Researcher: The target is a type II toxin-antitoxin system RelE/ParE family toxin from Campylobacterales.

Target sequence: MYRLEIADYAKSIIAKQNPKNQRLLQSKLDDLEQGNFSGDKALKGRHKGKFRKRAGDFRIIYLKSEEVLLVCVIHIGHRKDIYKD

Starting minibinder: SLDELVDRLARALKSGESASALSSIVREAGDQNPDRAAAFARRLFERLKDKLSDYSDEQLMRLLYVLSQAAKDASAFSEFEDEIMKFLQ

Folding the sequences together gives this model.
């Protein structure tokens, strides 16, 4: 089980969503807390070291440390506007 | 003294020592006393808060971990977390 920390901006994005999208985002955040990183993309280039989890039309950008069992969600955005390779 | 342990932890964090090594310093600082552990966390945060831009994401995540181990209550940790998360890229 990972400790999950979420940046204030990402929290604000979640708070602005309709209930359906809030539940979807929360479900994916729960996956991160449980250590489920299956299917997530390791970003490259200037974003090397970051990971991207899909949540419908949204992408969750996070850092993880297996050493200390910590996930830090640093950004949530729409797929067309989020970190690309 | 607590200040000496804060110095040791700050040096260990900067030099990239393991989370296990950092945890050992936290345990020594607290000495099974939550008030002492909380005082340590506060002093460590105050020592480092103006230097956070000098640390890598990995070091900042280790710092968050250490403070979560030492902080007495969620309000103190939330303050530390808020400031540190601003520097994660």
């Amino acid at each position: 089980m990972y400790r999950l920390e979420i940046a204030d901006y990402a929290k604000s994005i979640i708070a602005k969503q309709n209930p359906k999208n809030q539940r979807l985002l929360q479900s994916k955040l729960d996956d991160l807390e449980q250590g489920n990183f299956s299917g997530d993309k390791a970003l490259k280039g200037r974003h090397k070291g970051k990971f991207r989890k899909r949540a419908g039309d949204f992408r969750i950008i996070y850092l993880k440390s297996e050493e200390v069992l910590l996930v830090c969600v640093i950004h949530i955005g729409h797929r067309k506007d989020i970190y690309k390779d | 003294s607590l200040d000496e342990l804060v110095d040791r932890l700050a040096r260990a964090l900067k030099s990239g020592e393991s989370a296990s090594a950092l945890s050992s310093i936290v345990r020594e600082a607290g000495d099974q006393n939550p008030d002492r552990a909380a005082a340590f966390a506060r002093r460590l945060f105050e020592r480092l808060k103006d230097k956070l831009s000098d640390y890598s994401d990995e070091q900042l995540m280790r710092l968050l971990y250490v403070l979560s181990q030492a902080a007495k209550d969620a309000s103190a940790f939330s303050e530390f977390e808020d400031e540190i998360m601003k520097f994660l890229q």

Modeller: All the structures and binding effects here are computed, not measured.

Researcher: What happens when the binder takes F77M and L88A?

Modeller: This mutant is a far poorer predicted binder, with no reliable placement on the target. Originally, F77 grazes the target's R3 and E5, while L88 rests against its L63 and C72. Alanine probably leaves that hydrophobic patch uncovered, though either edit could be responsible.

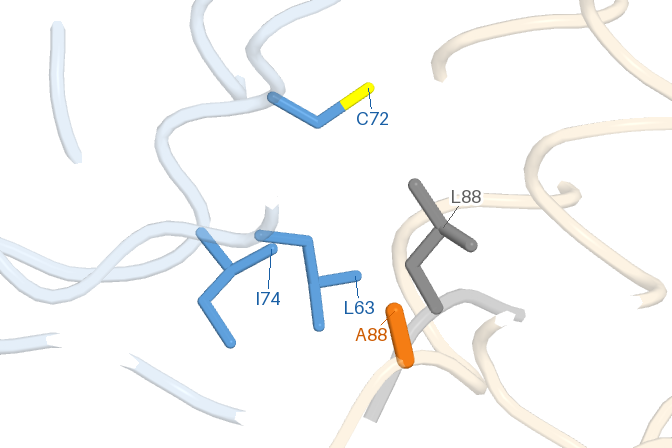
Binder edit L88A near target L63, C72 and I74, with the old side chain gray, the new one orange and target residues blue. Each close-up shows one of several predicted models, with close polar atoms joined by dashes; a bond that most other predictions lack is treated as absent in the text.

Researcher: And A19S, D57E, D82E and Q89N together?

Modeller: They are expected to reduce affinity sharply, and the binding arrangement becomes uncertain. In the starting design, the backbones of A19 and Q89 hydrogen-bond to target E67 and K50 respectively, D57 touches target L63, and D82 lies near target D8. The edits are chemically mild, and the contacts don't reveal which matters.

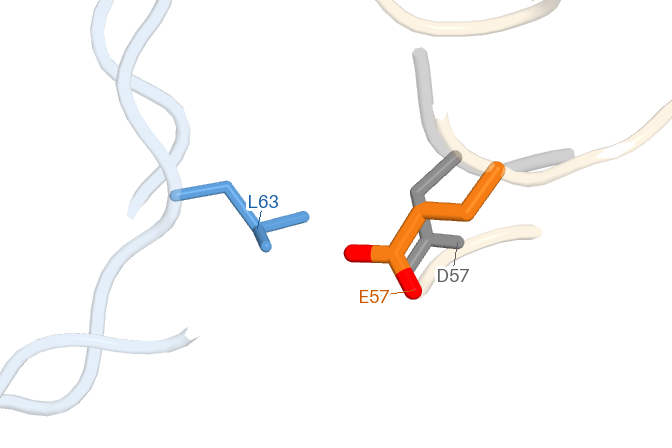
D57E near target L63, with the mutant laid onto the earlier design's pose.

Researcher: What about D82E with M85A?

Modeller: Predicted affinity falls steeply. M85, in the binder's fifth helix, lies across target E5, I6, A7 and C72. Neither new residue keeps a stable contact, and Q89's bond to target K50 disappears. Removing methionine's long nonpolar chain is a plausible cause, although it isn't isolated.

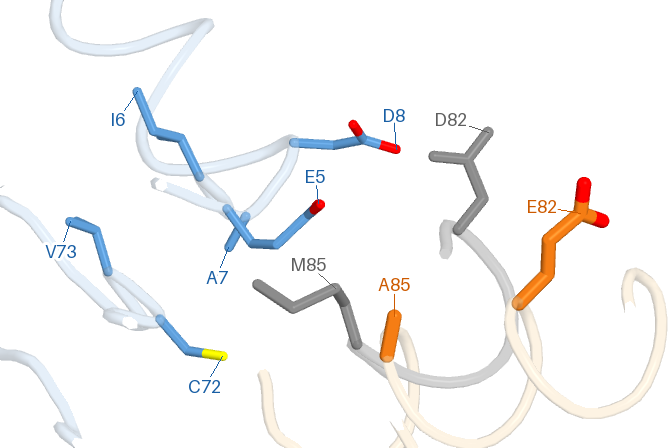
M85A and D82E with target E5, I6, A7, D8, C72 and V73.

Researcher: How do M61L and Q89E fare?

Modeller: The pair makes a much poorer predicted binder, without a dependable docking position. M61, in the fourth helix, normally nestles among target L63, K64, S65, L70 and C72, while Q89 bonds to K50 through its backbone. Leucine stays hydrophobic and glutamate keeps glutamine's shape, so the loss has no obvious explanation.

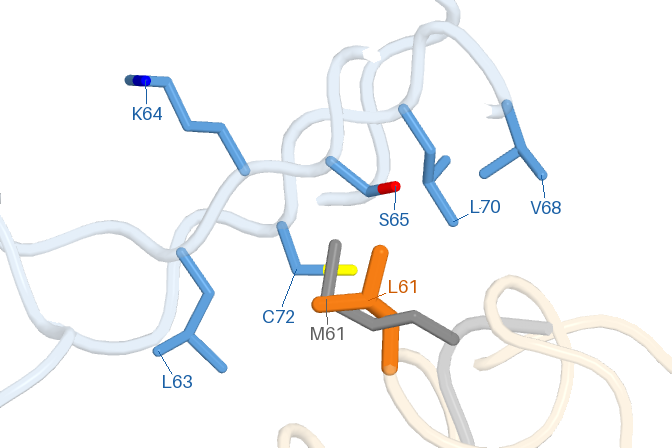
M61L with target L63, K64, S65, V68, L70 and C72.

Researcher: Take M61E, D82H, L88V and Q89G.

Modeller: These are expected to reduce affinity greatly, and no trustworthy complex emerges. M61 and L88 both cover target L63 and C72. Putting a charge at one and shortening the other could spoil that nonpolar fit, but the edits near target D8 and K50 may also contribute.

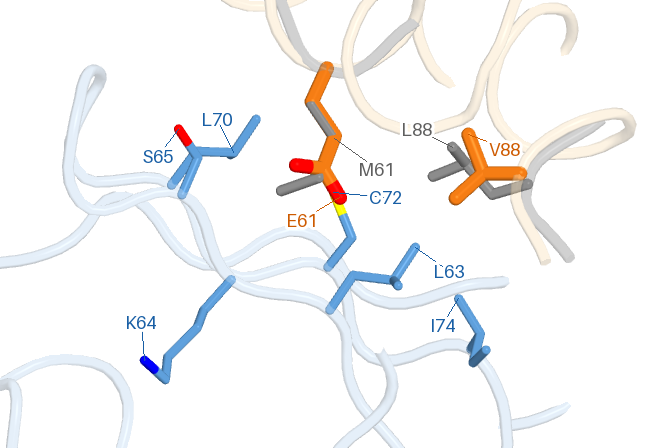
M61E and L88V with target L63, K64, S65, L70, C72 and I74, the mutant laid onto the earlier design's pose.

Researcher: What does S68R do alone?

Modeller: It is expected to enhance affinity, and this mutant becomes the current lead. Serine, in the fourth helix, only brushes target R3. Arginine reaches along R3 and E5 and forms a salt bridge with E5, which apparently outweighs having R3's positive charge nearby. Elsewhere, the binder's R62 settles against target E67, and its Q89 gives up the bond to K50 and touches A7.

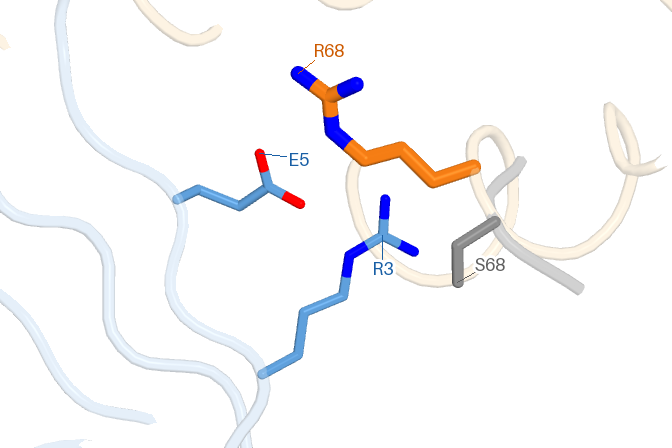
S68R with target R3 and E5.

Researcher: Suppose the current lead takes M85V.

Modeller: The result is a far poorer predicted binder. Valine still meets target A7 and C72 but loses E5 and I6, suggesting that a short, branched chain cannot span this surface. The binder's L64 gains contact with target L70, while its E81 comes near the similarly charged E5.

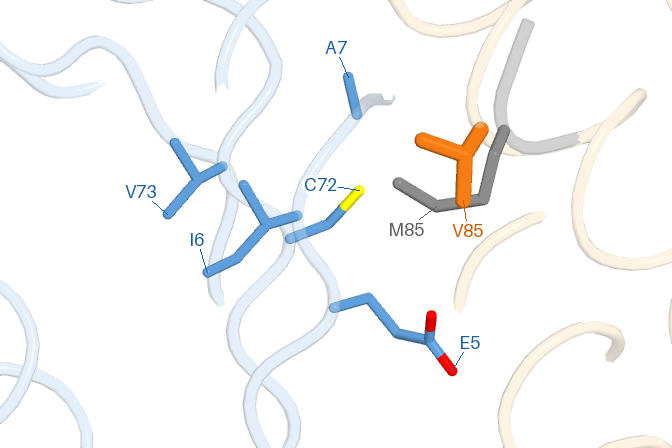
M85V with target E5, I6, A7, C72 and V73.

Researcher: And Q89L, at the binder's C-terminus?

Modeller: Expected affinity drops heavily. In the current lead, Q89 touches target A7 and I74, and its backbone hydrogen-bonds to Y83. Leucine retains only I74. Since leucine has the same backbone, the lost bond may reflect a shift of the chain's end.

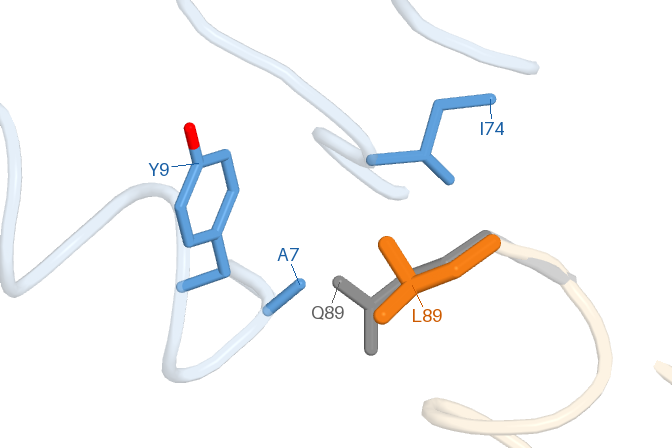
Q89L with target A7, Y9 and I74.

Researcher: What comes of A19N with E58L?

Modeller: That is a poorer predicted binder. A19, in the second helix, has a backbone hydrogen bond to target E67, whereas asparagine merely skims E67 and V68. Leucine at 58 removes a negative charge near E67 but hardly reaches target K64 and S65. The lost bond may cost more than the relieved repulsion returns.

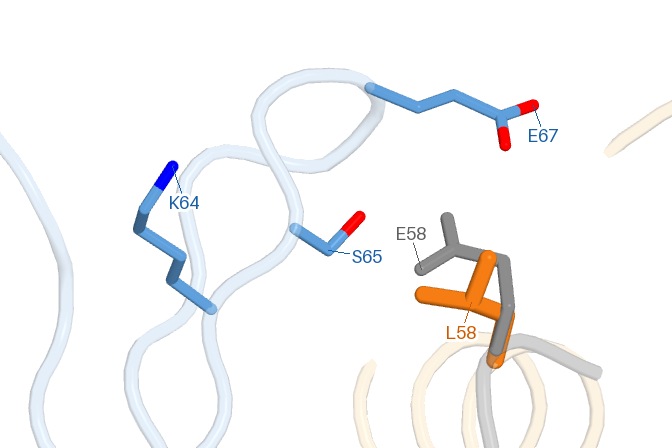
E58L with target K64, S65 and E67.

Researcher: How about M61L, E81F, D82E and Q89E?

Modeller: Together they are expected to enhance affinity, and the current lead now carries them alongside R68. L61 keeps methionine's neighbours. Positions 81 and 82 had no lasting contacts, but F81 now spreads over target E5, I6, A7 and C72, and E82 hydrogen-bonds to the backbone of target D8 despite their like charges. E89 trades glutamine's contacts for faint ones with target Y9, H47, K50 and I74.

The aromatic ring's coverage is an appealing explanation, but no edit is isolated. M61L and Q89E fared badly as a pair in the starting design, so their effect seems to depend on the surrounding residues.

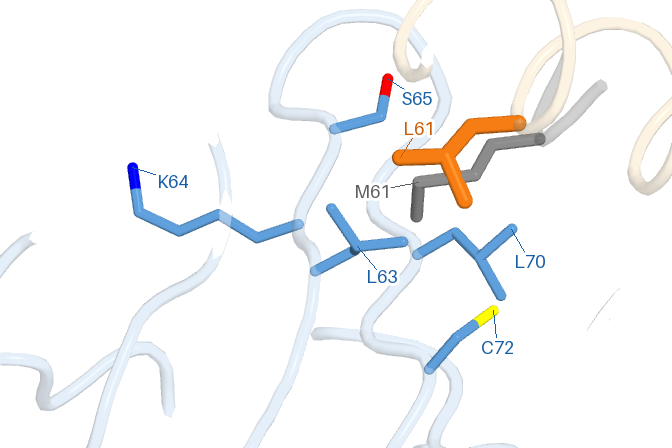
M61L with target L63, K64, S65, L70 and C72.

Researcher: What follows from L61K and E89M?

Modeller: They are expected to reduce affinity. Lysine hydrogen-bonds to the backbone of target K64 but abandons L63, L70 and C72, and the binder's L88 also leaves L63. M89 gains firmer contact with target Y9 and I74. Those gains probably cannot repay the lost hydrophobic cover.

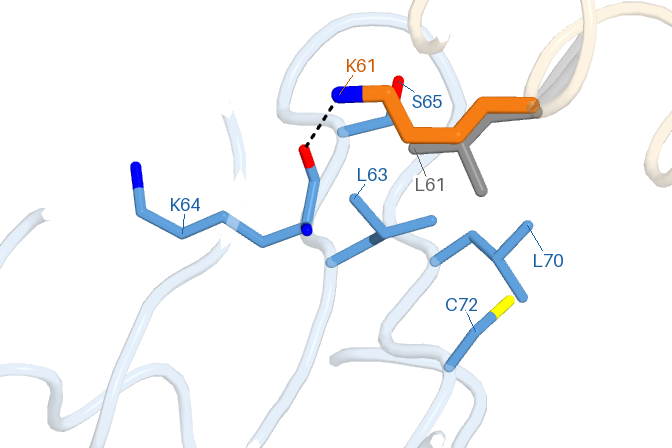
L61K with target L63, K64, S65, L70 and C72.

Researcher: Consider S20P, F81M, E82Q and M85Q.

Modeller: Predicted binding is much weaker. M81 only grazes target E5, where phenylalanine covered a broad patch, and Q82 loses the bond to D8. Q85 hydrogen-bonds to target E5 but lets go of C72 and I74. The binder's D57 and L61 also lose target L63 and C72 respectively. Position 20 makes no persistent contact either way, though proline could disturb its helix.

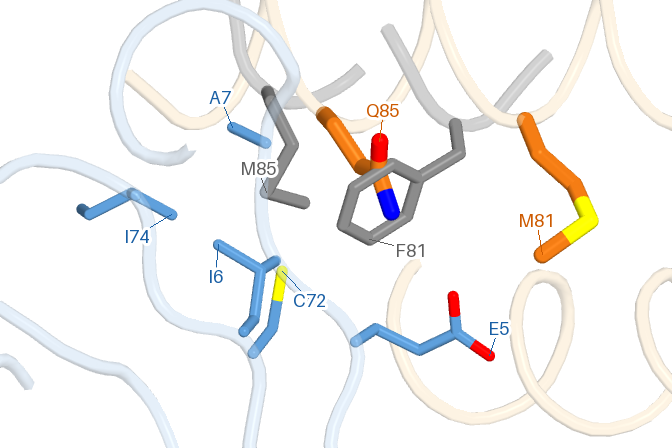
M85Q and F81M with target E5, I6, A7, C72 and I74.

Researcher: And A19K, E58N, R68W and E89T?

Modeller: The combination is a far poorer predicted binder. K19 keeps the backbone bond to target E67 and adds contact with V68, N58 has no regular partner, and T89 remains peripheral. W68 still lies against target R3 but cannot form arginine's salt bridge with E5. That loss may contribute, though the blame can't be assigned.

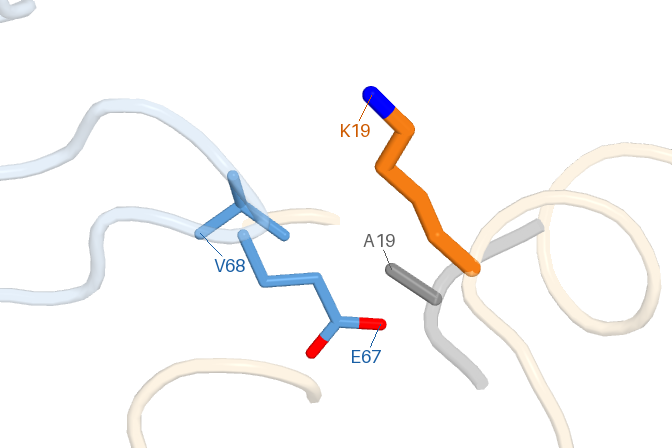
A19K with target E67 and V68.

Researcher: What about L61R by itself?

Modeller: It is expected to reduce affinity substantially. Of leucine's neighbours, arginine keeps only target L63. The binder's Y65 and R68 pick up target L70, but its R62 loses a salt bridge to E67 and its D57 leaves L63. As with glutamate and lysine, a charged side chain seems ill suited to this largely nonpolar site.

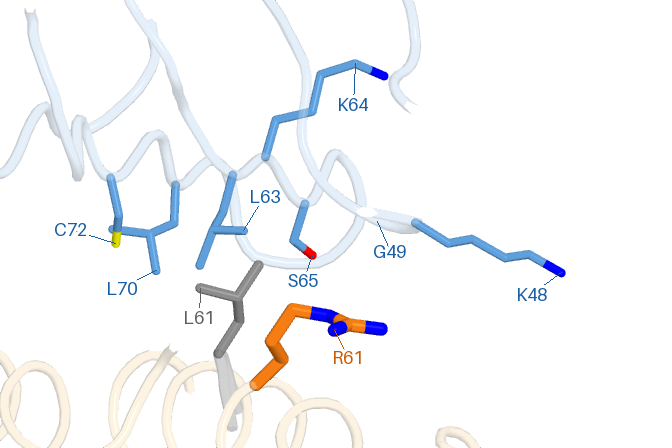
L61R with target K48, G49, L63, K64, S65, L70 and C72.

Researcher: And E89K alone?

Modeller: Predicted affinity declines. Lysine, like glutamate, makes only light contact with target K50 and I74, and the binder's L61 loses target L63. A positive charge beside K50 may be unfavorable, but such faint contacts explain little.

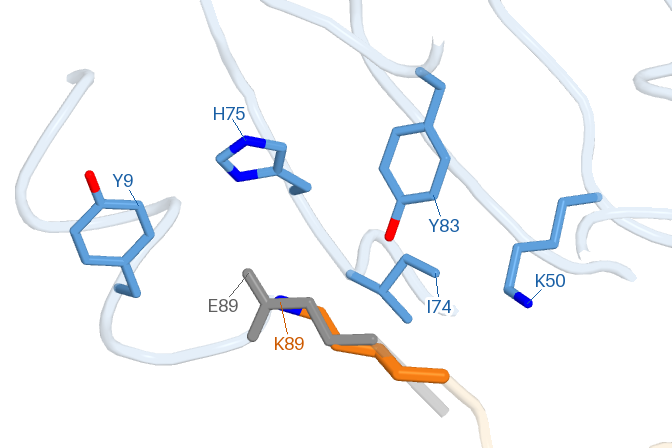
E89K with target Y9, K50, I74, H75 and Y83.

Researcher: How does L64F turn out?

Modeller: It gives a much poorer predicted binder. The binder's L64 just brushes target L70 and C72, whereas phenylalanine presses against E5 and C72, and E89 gains a backbone bond to target K50. Those added contacts don't explain the loss. The ring may crowd the patch that F81 already occupies.

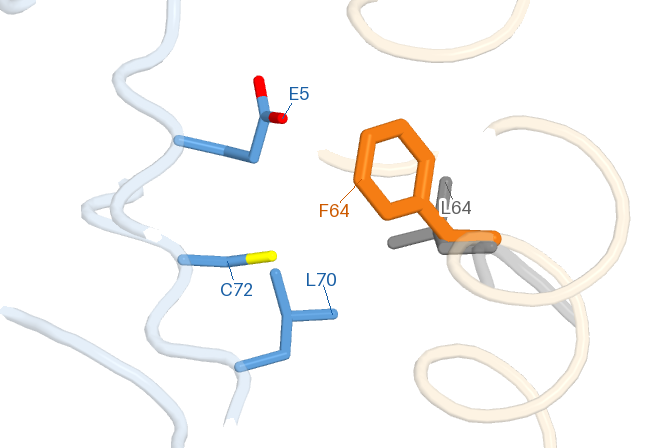
L64F with target E5, L70 and C72.

Researcher: What do E58Q and L88M do?

Modeller: The mutant is a better predicted binder and takes over as the current lead. Q58 removes the negative charge near target E67 and hydrogen-bonds to the backbone of K64. M88 preserves leucine's contact with target L63 and its backbone bond to K50. The contacts point toward Q58, although the edits aren't separated. The gain comes even though R68 loses its salt bridge to target E5.

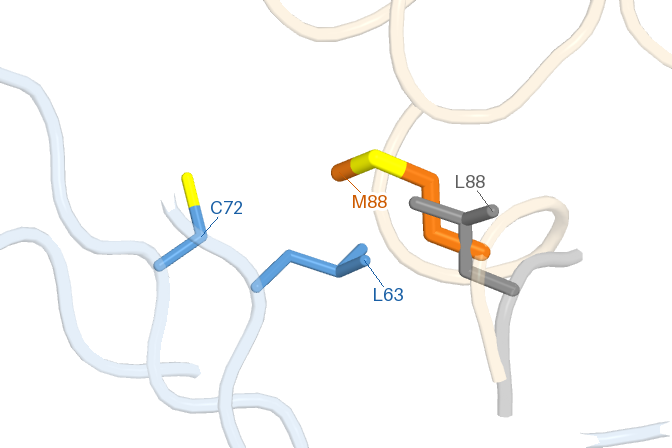
L88M with target L63 and C72.

Researcher: Take A19L, Q58F, F81W and E82N.

Modeller: Expected affinity falls a long way, and the binder's placement is unreliable. The edits replace residues that hydrogen-bond to target E67, K64 and D8, along with the ring covering E5, I6, A7 and C72. Phenylalanine cannot make Q58's side-chain bond, and tryptophan may be too bulky, but the cause remains uncertain.

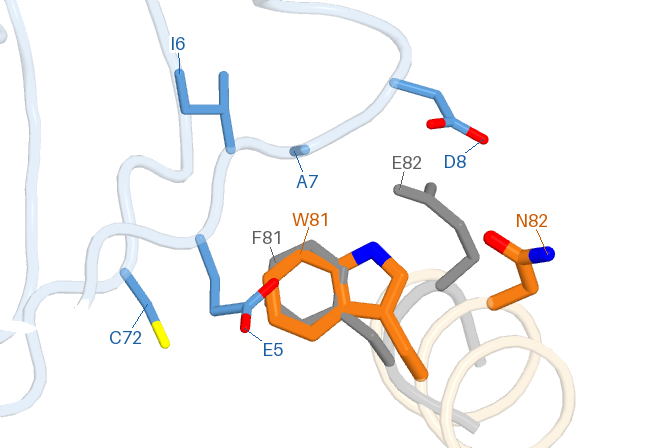
F81W and E82N with target E5, I6, A7, D8 and C72.

Researcher: And D57N?

Modeller: It is expected to leave affinity about the same, so the current lead stands. Asparagine keeps the contact with target L63 but loses aspartate's salt bridge to K50, which suggests that this charge pair adds little.

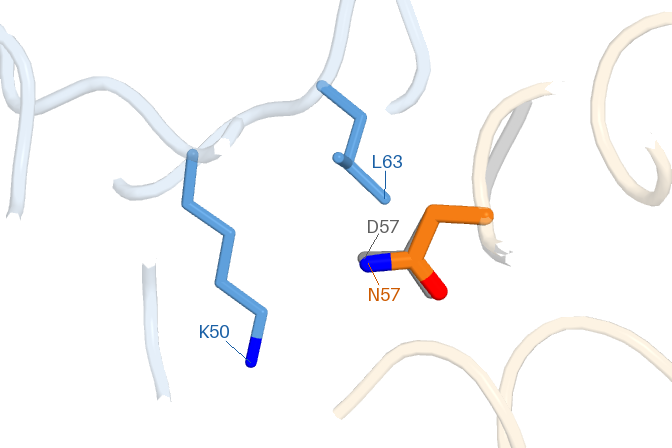
D57N with target K50 and L63.

Researcher: Which design is best overall?

Modeller: The one carrying E58Q, M61L, S68R, E81F, D82E, L88M and Q89E. It is a far better predicted binder than the start, and its interface is modelled with confidence.

Its sequence is: SLDELVDRLARALKSGESASALSSIVREAGDQNPDRAAAFARRLFERLKDKLSDYSDQQLLRLLYVLRQAAKDASAFSEFFEEIMKFME

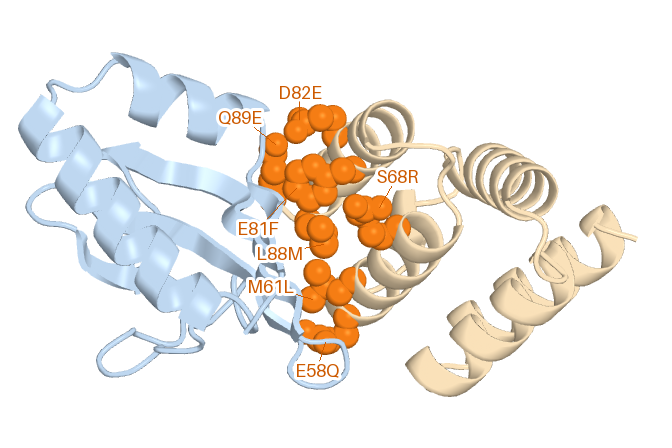
The final complex, with the target pale blue, the binder pale orange and side chains that differ from the start as orange spheres.

Researcher: What does this target want from a binder?

Modeller: The predictions favor hydrophobic cover of the target's strands around L63, L70, C72 and I74, supplied by the binder's fourth and fifth helices. That means leucine or methionine at binder positions 61 and 88, methionine at 85, and phenylalanine at 81 over target E5, I6, A7 and C72.

Around that core, they favor arginine at 68 beside target R3, glutamine at 58 and glutamate at 82 bonding to the backbones of target K64 and D8, and A19 and R62 holding target E67. These preferences are less certain where edits came in groups or a residue was never varied.

They disfavor charge at 61, short side chains at 85 and probably 88, an aromatic ring at 64, and leucine or lysine at 89.